User: The target is the divalent-cation tolerance protein CutA from Candidatus Marinimicrobia.

Target sequence: MTEYVVLIISASSESESEEIISTLLNKRLIACANLSPKTTSSYWWKGSIEKADEFIITAKTRLSLVGKITEEVKIIHSYEVPEIIALPVLDGSRDYLDWLNDEITSDE

Starting antibody Fv, numbered sequentially along each chain: VH: QVQLVQSGGGVVQPGRSLKLSCLASGYDFDDYLMNWVKQRPGRGLEWIGRINPLIDGKHYNQDFKDRFTISRDKSKNTLYLQMNSLRPEDTAVYYCARARGRALIDWGQGTLVTVSS VL: DIQMTQSPSTLSASVGDRVTITCKASENHRPEMSWYQQKPGKAPKLLIYGTDKLQTGVPSRFSGSGSGTDFTLTISSLQPDDFATYYCGQSSFDSTTFGQGTKVEVK

Folding the sequences together gives this model.
Amino acid sequence: MTEYVVLIISASSESESEEIISTLLNKRLIACANLSPKTTSSYWWKGSIEKADEFIITAKTRLSLVGKITEEVKIIHSYEVPEIIALPVLDGSRDYLDWLNDEITSDE
Amino acid sequence: QVQLVQSGGGVVQPGRSLKLSCLASGYDFDDYLMNWVKQRPGRGLEWIGRINPLIDGKHYNQDFKDRFTISRDKSKNTLYLQMNSLRPEDTAVYYCARARGRALIDWGQGTLVTVSS
Amino acid sequence: DIQMTQSPSTLSASVGDRVTITCKASENHRPEMSWYQQKPGKAPKLLIYGTDKLQTGVPSRFSGSGSGTDFTLTISSLQPDDFATYYCGQSSFDSTTFGQGTKVEVK
């Protein structure tokens, strides 16, 4: 099955996204991340449909690190319940996946 | 057991500078955001700023941005507040506080700063 | 920046009373409120986080509620230890704002 995942993490601002990305990279919990342009999210919140401007972080890491990443993000995130979901990486180029693994080694 | 032990307060003349310290223990200093909070005698709480110690990311209340600087020394697990050009209205107790998410979960004992001639 | 209005400023109450303190805050992304208790000469103490979650070691007579811009701290049956000043607090990513405080004093 999958050893690697793509994490989807939502954040309230570009600045918050940059801090989350920097925190995870400095802890070697992710190998890389992409940041979306500003998006509009629509969601149910306490009985109402609400809208907000948000930013989406797409990060690549090992499935085994998702639990620790979730804890670290919750510590610094401005949302009480931040969106953090993992999508499986079904396949990829060998060199790229080797690089990904080397940057987030098991000691991290 | 988390502890935040503060030091560096005292009486200073207007226009002078003072550096407050907050020594953290009982947790991984790099993992949590740290804050400084001001409380004038008989007044409410006023947020000064916050730092992410891992990446040195800082945010300030605009009222303090020009005169106050937050810093840290990761090797000493110590948070600092450098206060410049002190004024009588800076007379207050200053707290450091550890954040988890949106809440200030641990507070130092407070450091009194008195600015008077 | 978050704008915050806490009321009342002072509240006189007797042991056993139900006490309610309110904060109105500017609407924010997924707004949440924290509540703090402070006694004279002491640092503030966290009571409630995430609007309605009780911090470890805080008595169950304290509760929080609210959504959007209106938030409430309730003490269901005031005890002698509860005479103190209470502050609401709300954080965004880059700022934190406190209410001006509510002093709960003996009637």
């Amino acid at each position: 099955m999958t050893e690697y995942v793509v994490l989807i993490i939502s954040a309230s601002s570009e600045s918050e996204s940059e801090e989350i990305i920097s925190t995870l990279l400095n802890k070697r919990l992710i190998a890389c991340a992409n940041l979306s342009p500003k998006t509009t999210s629509s969601y149910w919140w306490k009985g109402s449909i609400e809208k907000a401007d948000e930013f989406i972080i797409t990060a690549k890491t090992r499935l085994s690190l998702v639990g620790k990443i979730t804890e670290e993000v919750k510590i610094i995130h401005s949302y009480e319940v931040p969106e953090i979901i993992a999508l499986p990486v079904l396949d990829g180029s060998r060199d790229y996946l080797d690089w990904l693994n080397d940057e987030i080694t098991s000691d991290e | 057991q988390v502890q935040l032990v503060q030091s560096g307060g005292g009486v200073v003349q207007p226009g002078r500078s003072l550096k407050l310290s907050c020594l953290a223990s009982g947790y991984d200093f790099d993992d949590y955001l740290m804050n400084w909070v001001k409380q004038r005698p008989g007044r409410g709480l006023e947020w000064i700023g916050r730092i992410n110690p891992l990446i040195d990311g800082k945010h300030y209340n605009q009222d303090f941005k020009d005169r106050f600087t937050i810093s840290r020394d990761k090797s000493k697990n110590t948070l600092y507040l450098q206060m410049n050009s002190l004024r009588p209205e800076d007379t207050a107790v200053y707290y450091c506080a550890r954040a988890r998410g949106r809440a200030l979960i641990d507070w130092g004992q407070g450091t009194l700063v008195t600015v008077s001639s | 920046d978050i704008q915050m209005t806490q009321s009342p400023s002072t509240l006189s109450a007797s042991v056993g009373d139900r006490v309610t303190i309110t904060c109105k805050a500017s609407e924010n992304h997924r707004p949440e409120m924290s509540w703090y208790q402070q006694k004279p000469g002491k640092a503030p103490k966290l009571l409630i986080y995430g609007t309605d979650k009780l911090q470890t070691g805080v008595p169950s007579r304290f509760s929080g509620s609210g959504s959007g811009t209106d938030f409430t701290l309730t003490i269901s049956s005031l005890q002698p230890d509860d005479f103190a000043t209470y502050y609401c607090g709300q954080s965004s990513f880059d700022s934190t704002t406190f209410g001006q405080g509510t002093k709960v004093e003996v009637k």

Expert: Every structure and outcome here is predicted, with no binding measurements involved.

User: Round one is heavy-chain I55V/G101N, in CDR-H2 and CDR-H3. Ile55 rests against the target's Glu19 and Ser22, and Gly101 hydrogen-bonds to its Ile75, backbone to backbone. Would dropping this variant mean missing a better binder?

Expert: No, predicted binding declines sharply. No reliable bound structure emerges, and neither substitution can be singled out. The starting design remains the baseline.

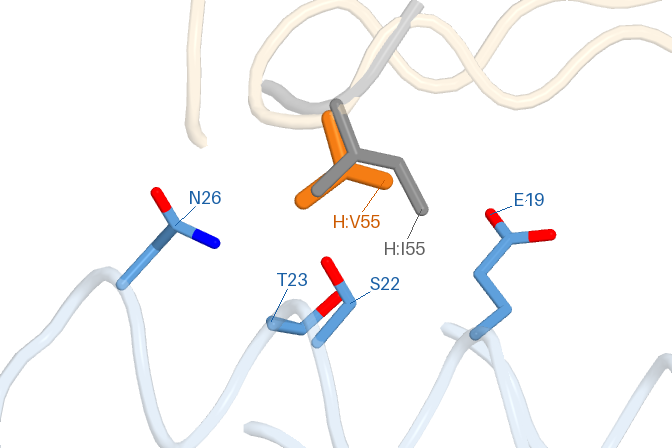
Heavy-chain I55V near target Glu19, Ser22 and Thr23, with the old side chain gray, the new one orange and target residues blue. Each close-up shows one of several predicted models, with close polar atoms joined by dashes; the text follows the consensus of the predictions, so the two can differ.

User: How does heavy-chain G101L look for binding, at that same contact with target Ile75?

Expert: Poor; modelled binding deteriorates greatly, and the antibody has no convincing placement. With the backbone so close to the target, there may be little room for a branched, nonpolar side chain.

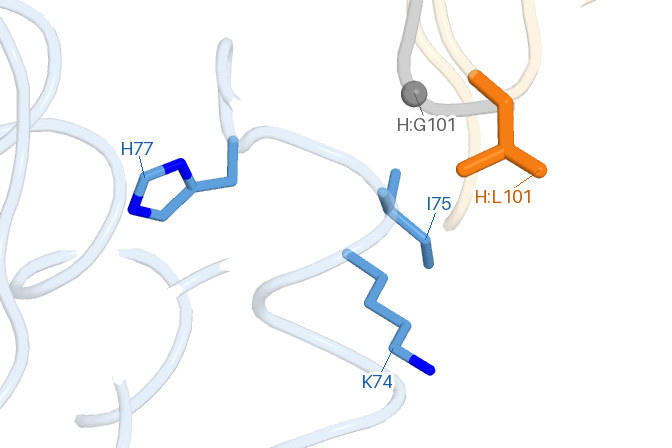
Heavy-chain G101L near target Lys74, Ile75 and His77.

User: In CDR-L1, Glu32 lies against the target's Glu80. Does light-chain E32T improve or worsen binding?

Expert: It is predicted to improve it. Threonine still touches Glu80 but is uncharged, which probably relieves repulsion between the two carboxylates. E32T joins the baseline.

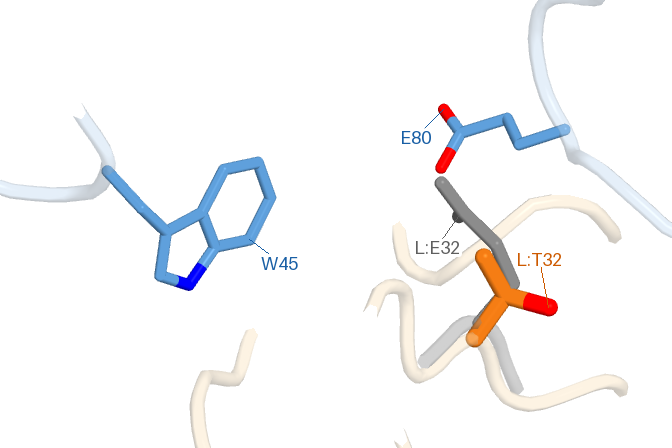
Light-chain E32T near target Trp45 and Glu80.

User: Back to Gly101 and its backbone bond with target Ile75. Does heavy-chain G101N alone compromise binding relative to the baseline?

Expert: Yes, according to the prediction. Asparagine keeps that bond and adds hydrogen bonds to the backbone of target His77 and Tyr79, so the contacts don't explain the decline. Glycine stays.

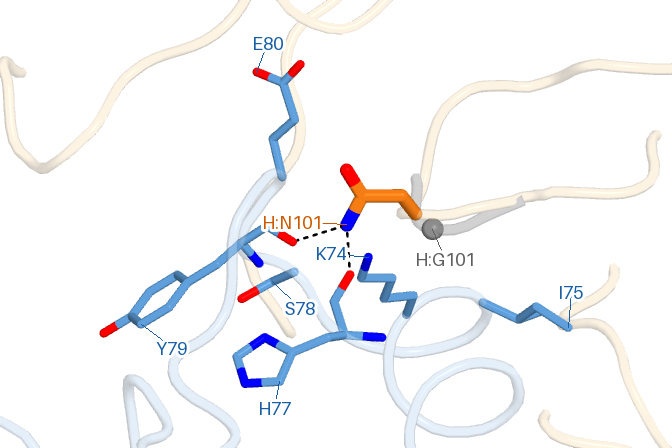
Heavy-chain G101N near target Ile75, His77 and Tyr79.

User: Its neighbor Arg102 hydrogen-bonds to the target's Ile76 backbone and leans on Ser78. Rank heavy-chain R102D against the baseline: which binds more strongly?

Expert: The baseline is expected to. Aspartate loses those contacts and only grazes target Tyr79. It is probably too short, cannot replace arginine as a hydrogen-bond donor, and brings negative charge to an acidic surface.

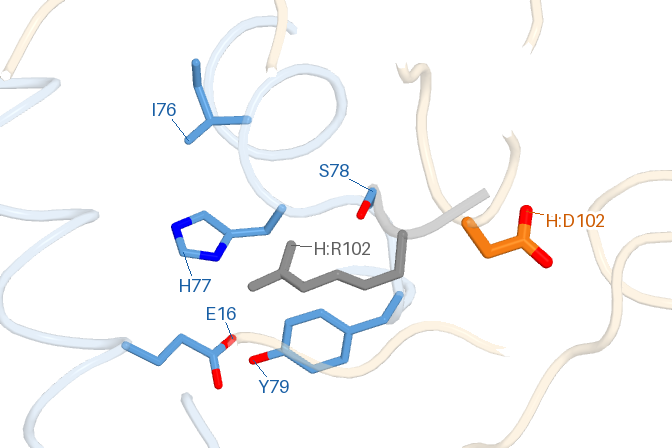
Heavy-chain R102D near target Glu16, Ile76, Ser78 and Tyr79.

User: Phe93 in CDR-L3 covers Ser15, Glu16 and Glu19 on a target helix. With light-chain F93L, is binding tightened or loosened?

Expert: Loosened, in the model. Leucine touches the same residues, but a flat ring may fit the helix better. Elsewhere, heavy-chain Arg102 loses its bond to target Ile76, and heavy-chain Arg100 gains contact with target Tyr79 while light-chain Arg30 loses it. Phenylalanine stays.

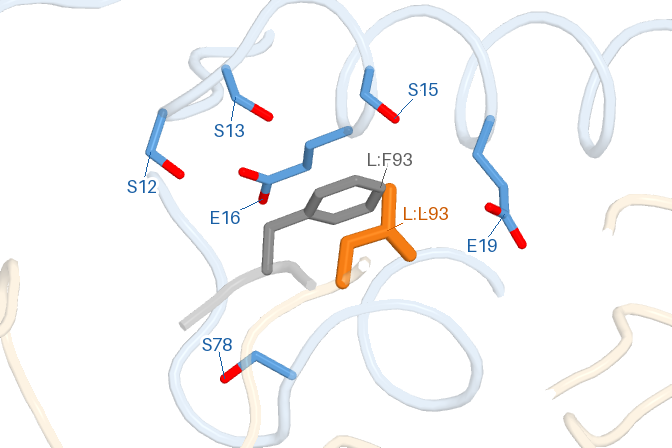
Light-chain F93L near target Ser15, Glu16 and Glu19.

User: Next is heavy-chain I55V/R100S with light-chain D52Q/F93Y. Ile55 and Phe93 both touch target Glu19, Arg100 forms a salt bridge with target Glu71 and rests on Ile75, and Asp52 in CDR-L2 sits near target Glu80. Would skipping this mean missing a better binder?

Expert: No, computed binding falls steeply, with no trustworthy complex to inspect. Serine cannot keep the salt bridge, but the loss could come from any of the substitutions. None is kept.

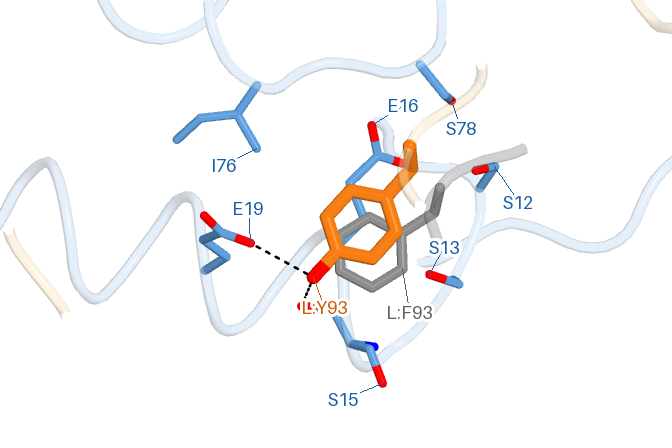
Light-chain F93Y near target Ser15, Glu16 and Glu19.

User: Heavy-chain Leu33, in CDR-H1, contacts target Ile76, and light-chain Phe93 lies over target Ser15, Glu16 and Glu19. How does heavy-chain L33T with light-chain F93Q look?

Expert: Poor; predicted binding deteriorates. Thr33 only brushes target Glu19 and Ile76, while Gln93 shifts to target Ser12 and Ser13. Heavy-chain Arg102 gains a salt bridge with target Glu16, but that may not offset the lost hydrophobic packing. The baseline stands.

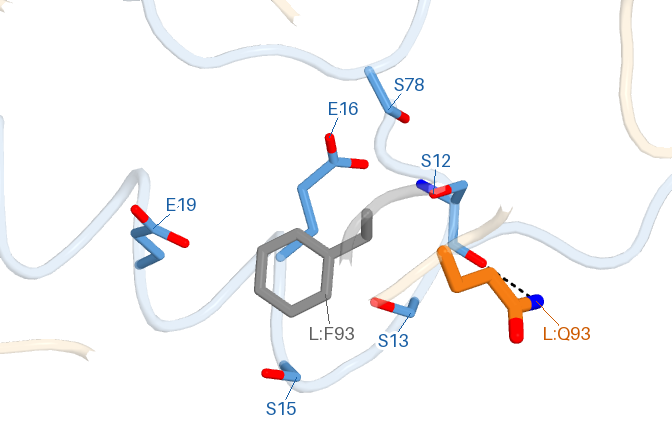
Light-chain F93Q near target Ser12, Ser13, Ser15, Glu16 and Glu19.

User: Can you tell me whether heavy-chain I55H with light-chain T32K improves or worsens binding? Ile55 meets target Glu19 and Ser22, and Thr32 meets target Glu80.

Expert: It worsens predicted binding greatly, leaving the bound arrangement uncertain. Lysine beside a glutamate sounds attractive, but either larger side chain might fit badly, and their effects can't be separated. Both are discarded.

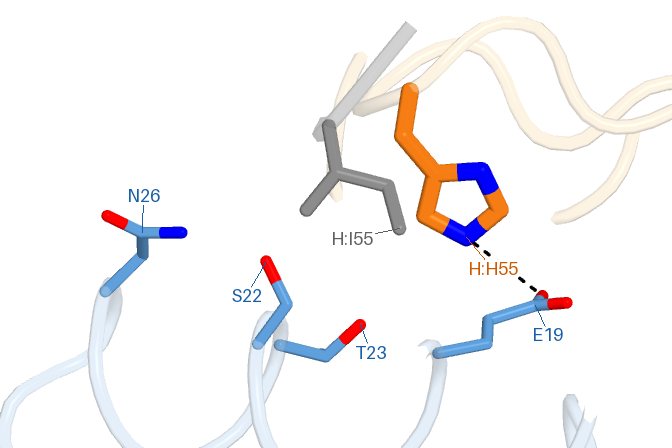
Heavy-chain I55H near target Glu19, Ser22 and Thr23.

User: Round ten combines heavy-chain Y32F/G101A with light-chain H29Y/F93V. Tyr32 and Gly101 contact target Ile75, and Phe93 covers the helix around target Glu16. His29 touches target Ser12, Ala52 and Tyr79, hydrogen-bonding to the last. Does this compromise binding?

Expert: Yes, severely, by the prediction, and no dependable complex forms. Earlier single substitutions make heavy-chain 101 and light-chain 93 plausible suspects, though neither is isolated here. The baseline is unchanged.

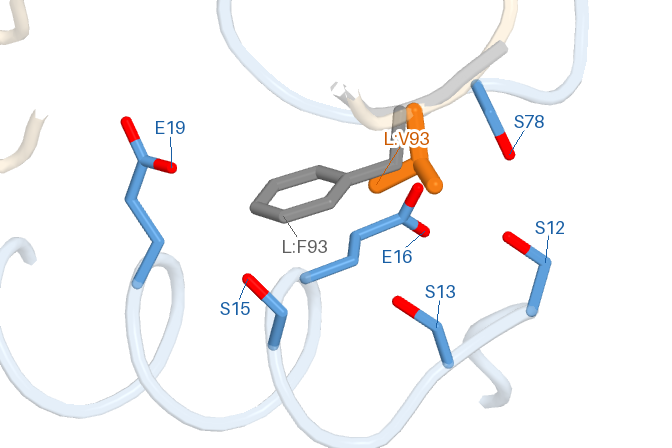
Light-chain F93V near target Ser15, Glu16 and Glu19.

User: Arg100 pairs with target Glu71 and lies against Ile75. Which binds more strongly, heavy-chain R100K or the baseline?

Expert: The baseline, as modelled. Lysine keeps the charge yet loses the salt bridge and makes only a glancing contact with Ile75. Arginine's reach and broad guanidinium group seem to matter, so it stays.

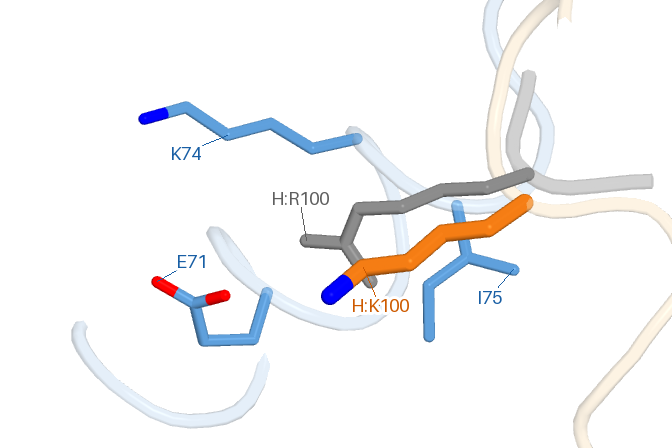
Heavy-chain R100K near target Glu71, Lys74 and Ile75.

User: With light-chain S92G/F93Y, is binding tightened or loosened? Ser92 just skims target Ser78, and Phe93 sits on target Ser15, Glu16 and Glu19.

Expert: Tightened, the prediction suggests. Gly92 still skims Ser78, while Tyr93 preserves the ring's packing and adds hydrogen bonds to Glu19 and the Ser15 backbone. The hydroxyl is a plausible reason, though glycine may contribute by freeing the loop. Both join the baseline.

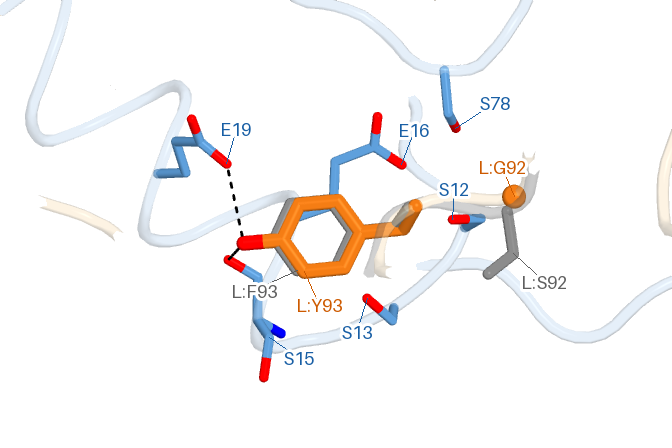
Light-chain S92G/F93Y near target Ser15, Glu16, Glu19 and Ser78.

User: Now heavy-chain D31S/Y32W/G101F with light-chain G50H. Asp31 forms a salt bridge with target Lys27 but also lies near Glu72. Tyr32 and Gly101 meet target Ile75, and Gly50 grazes target Glu80. Would leaving this out mean missing a better binder?

Expert: No, expected binding drops a long way, and the model finds no credible docking. Crowding from the larger rings or the loss of the salt bridge could be responsible. Nothing carries forward.

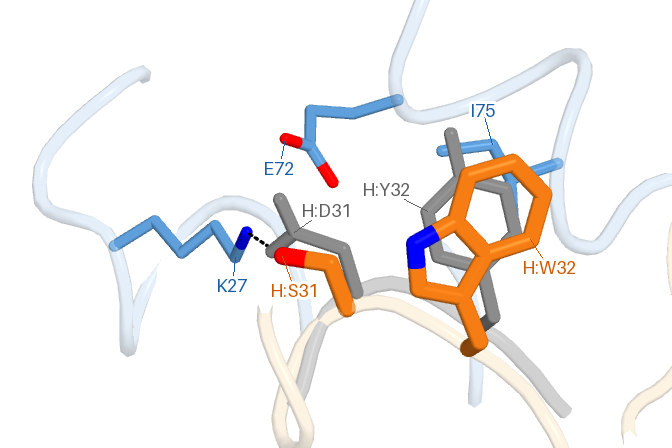
Heavy-chain D31S/Y32W near target Lys27, Glu72 and Ile75.

User: Gly101 still makes its backbone bond to target Ile75. How does heavy-chain G101N look on the current baseline?

Expert: Poor; computed binding deteriorates. The bond survives, and light-chain Lys53 gains a salt bridge with target Glu80, but light-chain Tyr93 loses its hydrogen bonds to target Ser15 and Glu19. Accommodating asparagine may shift the antibody at a cost elsewhere, so glycine stays.

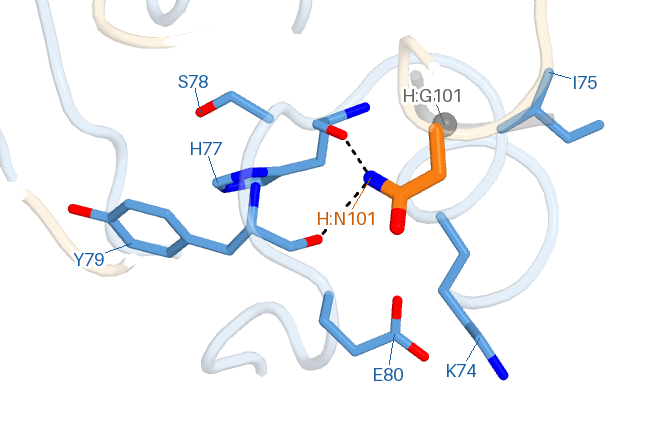
Heavy-chain G101N near target Lys74, Ile75 and His77.

User: Does heavy-chain L33P/G101N with light-chain P31G/M33F improve or worsen binding? Leu33 touches target Ile76 and Gly101 bonds to target Ile75. Pro31 and Met33, in CDR-L1, have no consistent target contact.

Expert: It improves predicted binding and becomes the baseline. Pro33 keeps the Ile76 contact, and Asn101 hydrogen-bonds to the target backbone at Lys74, Ile75, His77 and Tyr79. Light-chain Gly31 brushes target Ser78 to Glu80, and Phe33 makes a backbone hydrogen bond to Glu80.

Heavy-chain Arg100 and Arg102 gain salt bridges with target Glu71 and Glu16, and light-chain Asn28 bonds to target Glu50. Moving prolines and glycines may reshape the loops to accommodate asparagine, but no single substitution can take the credit.

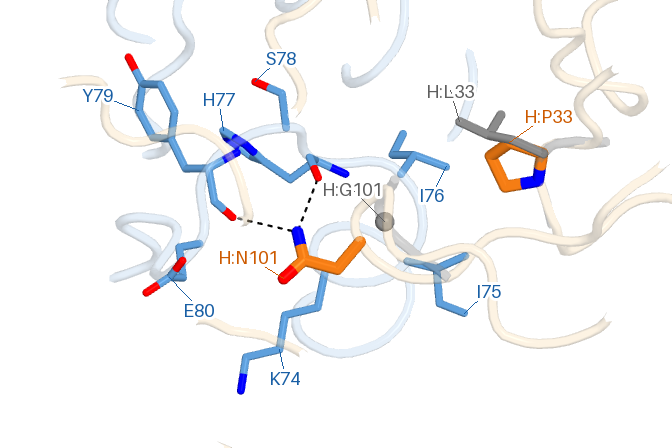
Heavy-chain L33P/G101N near target Lys74, Ile75, Ile76, His77 and Tyr79.

User: Which design is best overall, and what does this target want?

Expert: The best carries heavy-chain L33P/G101N and light-chain P31G/E32T/M33F/S92G/F93Y. It has a confidently modelled interface and is predicted to bind far better than the start.

Final sequence: VH: QVQLVQSGGGVVQPGRSLKLSCLASGYDFDDYPMNWVKQRPGRGLEWIGRINPLIDGKHYNQDFKDRFTISRDKSKNTLYLQMNSLRPEDTAVYYCARARNRALIDWGQGTLVTVSS VL: DIQMTQSPSTLSASVGDRVTITCKASENHRGTFSWYQQKPGKAPKLLIYGTDKLQTGVPSRFSGSGSGTDFTLTISSLQPDDFATYYCGQSGYDSTTFGQGTKVEVK

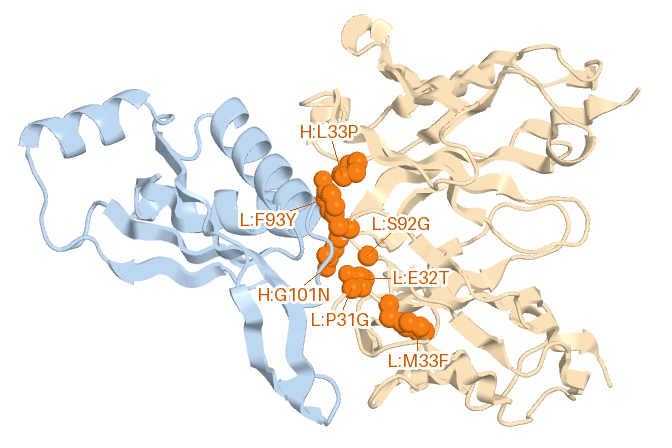
The whole final complex, with the target pale blue, the binder pale orange and side chains that differ from the start as orange spheres.

On the heavy chain, the predictions favor arginines at 100 and 102, reaching target Glu71 and Glu16, and nonpolar contact from Tyr32 and Pro33 with target Ile75 and Ile76. Asp31 retains its pairing with target Lys27, while Asn52, Leu54 and Ile55 hold the helix from target Glu19 to Lys27. Position 101 depends on context: asparagine trails glycine on its own and succeeds only alongside the accompanying loop changes.

On the light chain, they favor neutral threonine at 32 and an aromatic ring at 93, where tyrosine, paired with Gly92, bonds to target Ser15 and Glu19. CDR-L1 also bonds to the target backbone, with Arg30 resting on target Tyr43, Trp45 and Tyr79 and pairing with Glu54.

They weigh against acidic residues at light-chain 32 or heavy-chain 102, lysine at heavy-chain 100, bulky hydrophobic groups at heavy-chain 101, and losing the ring at light-chain 93. Replacing heavy-chain Ile55 also warrants caution, though it is only ever changed in combination.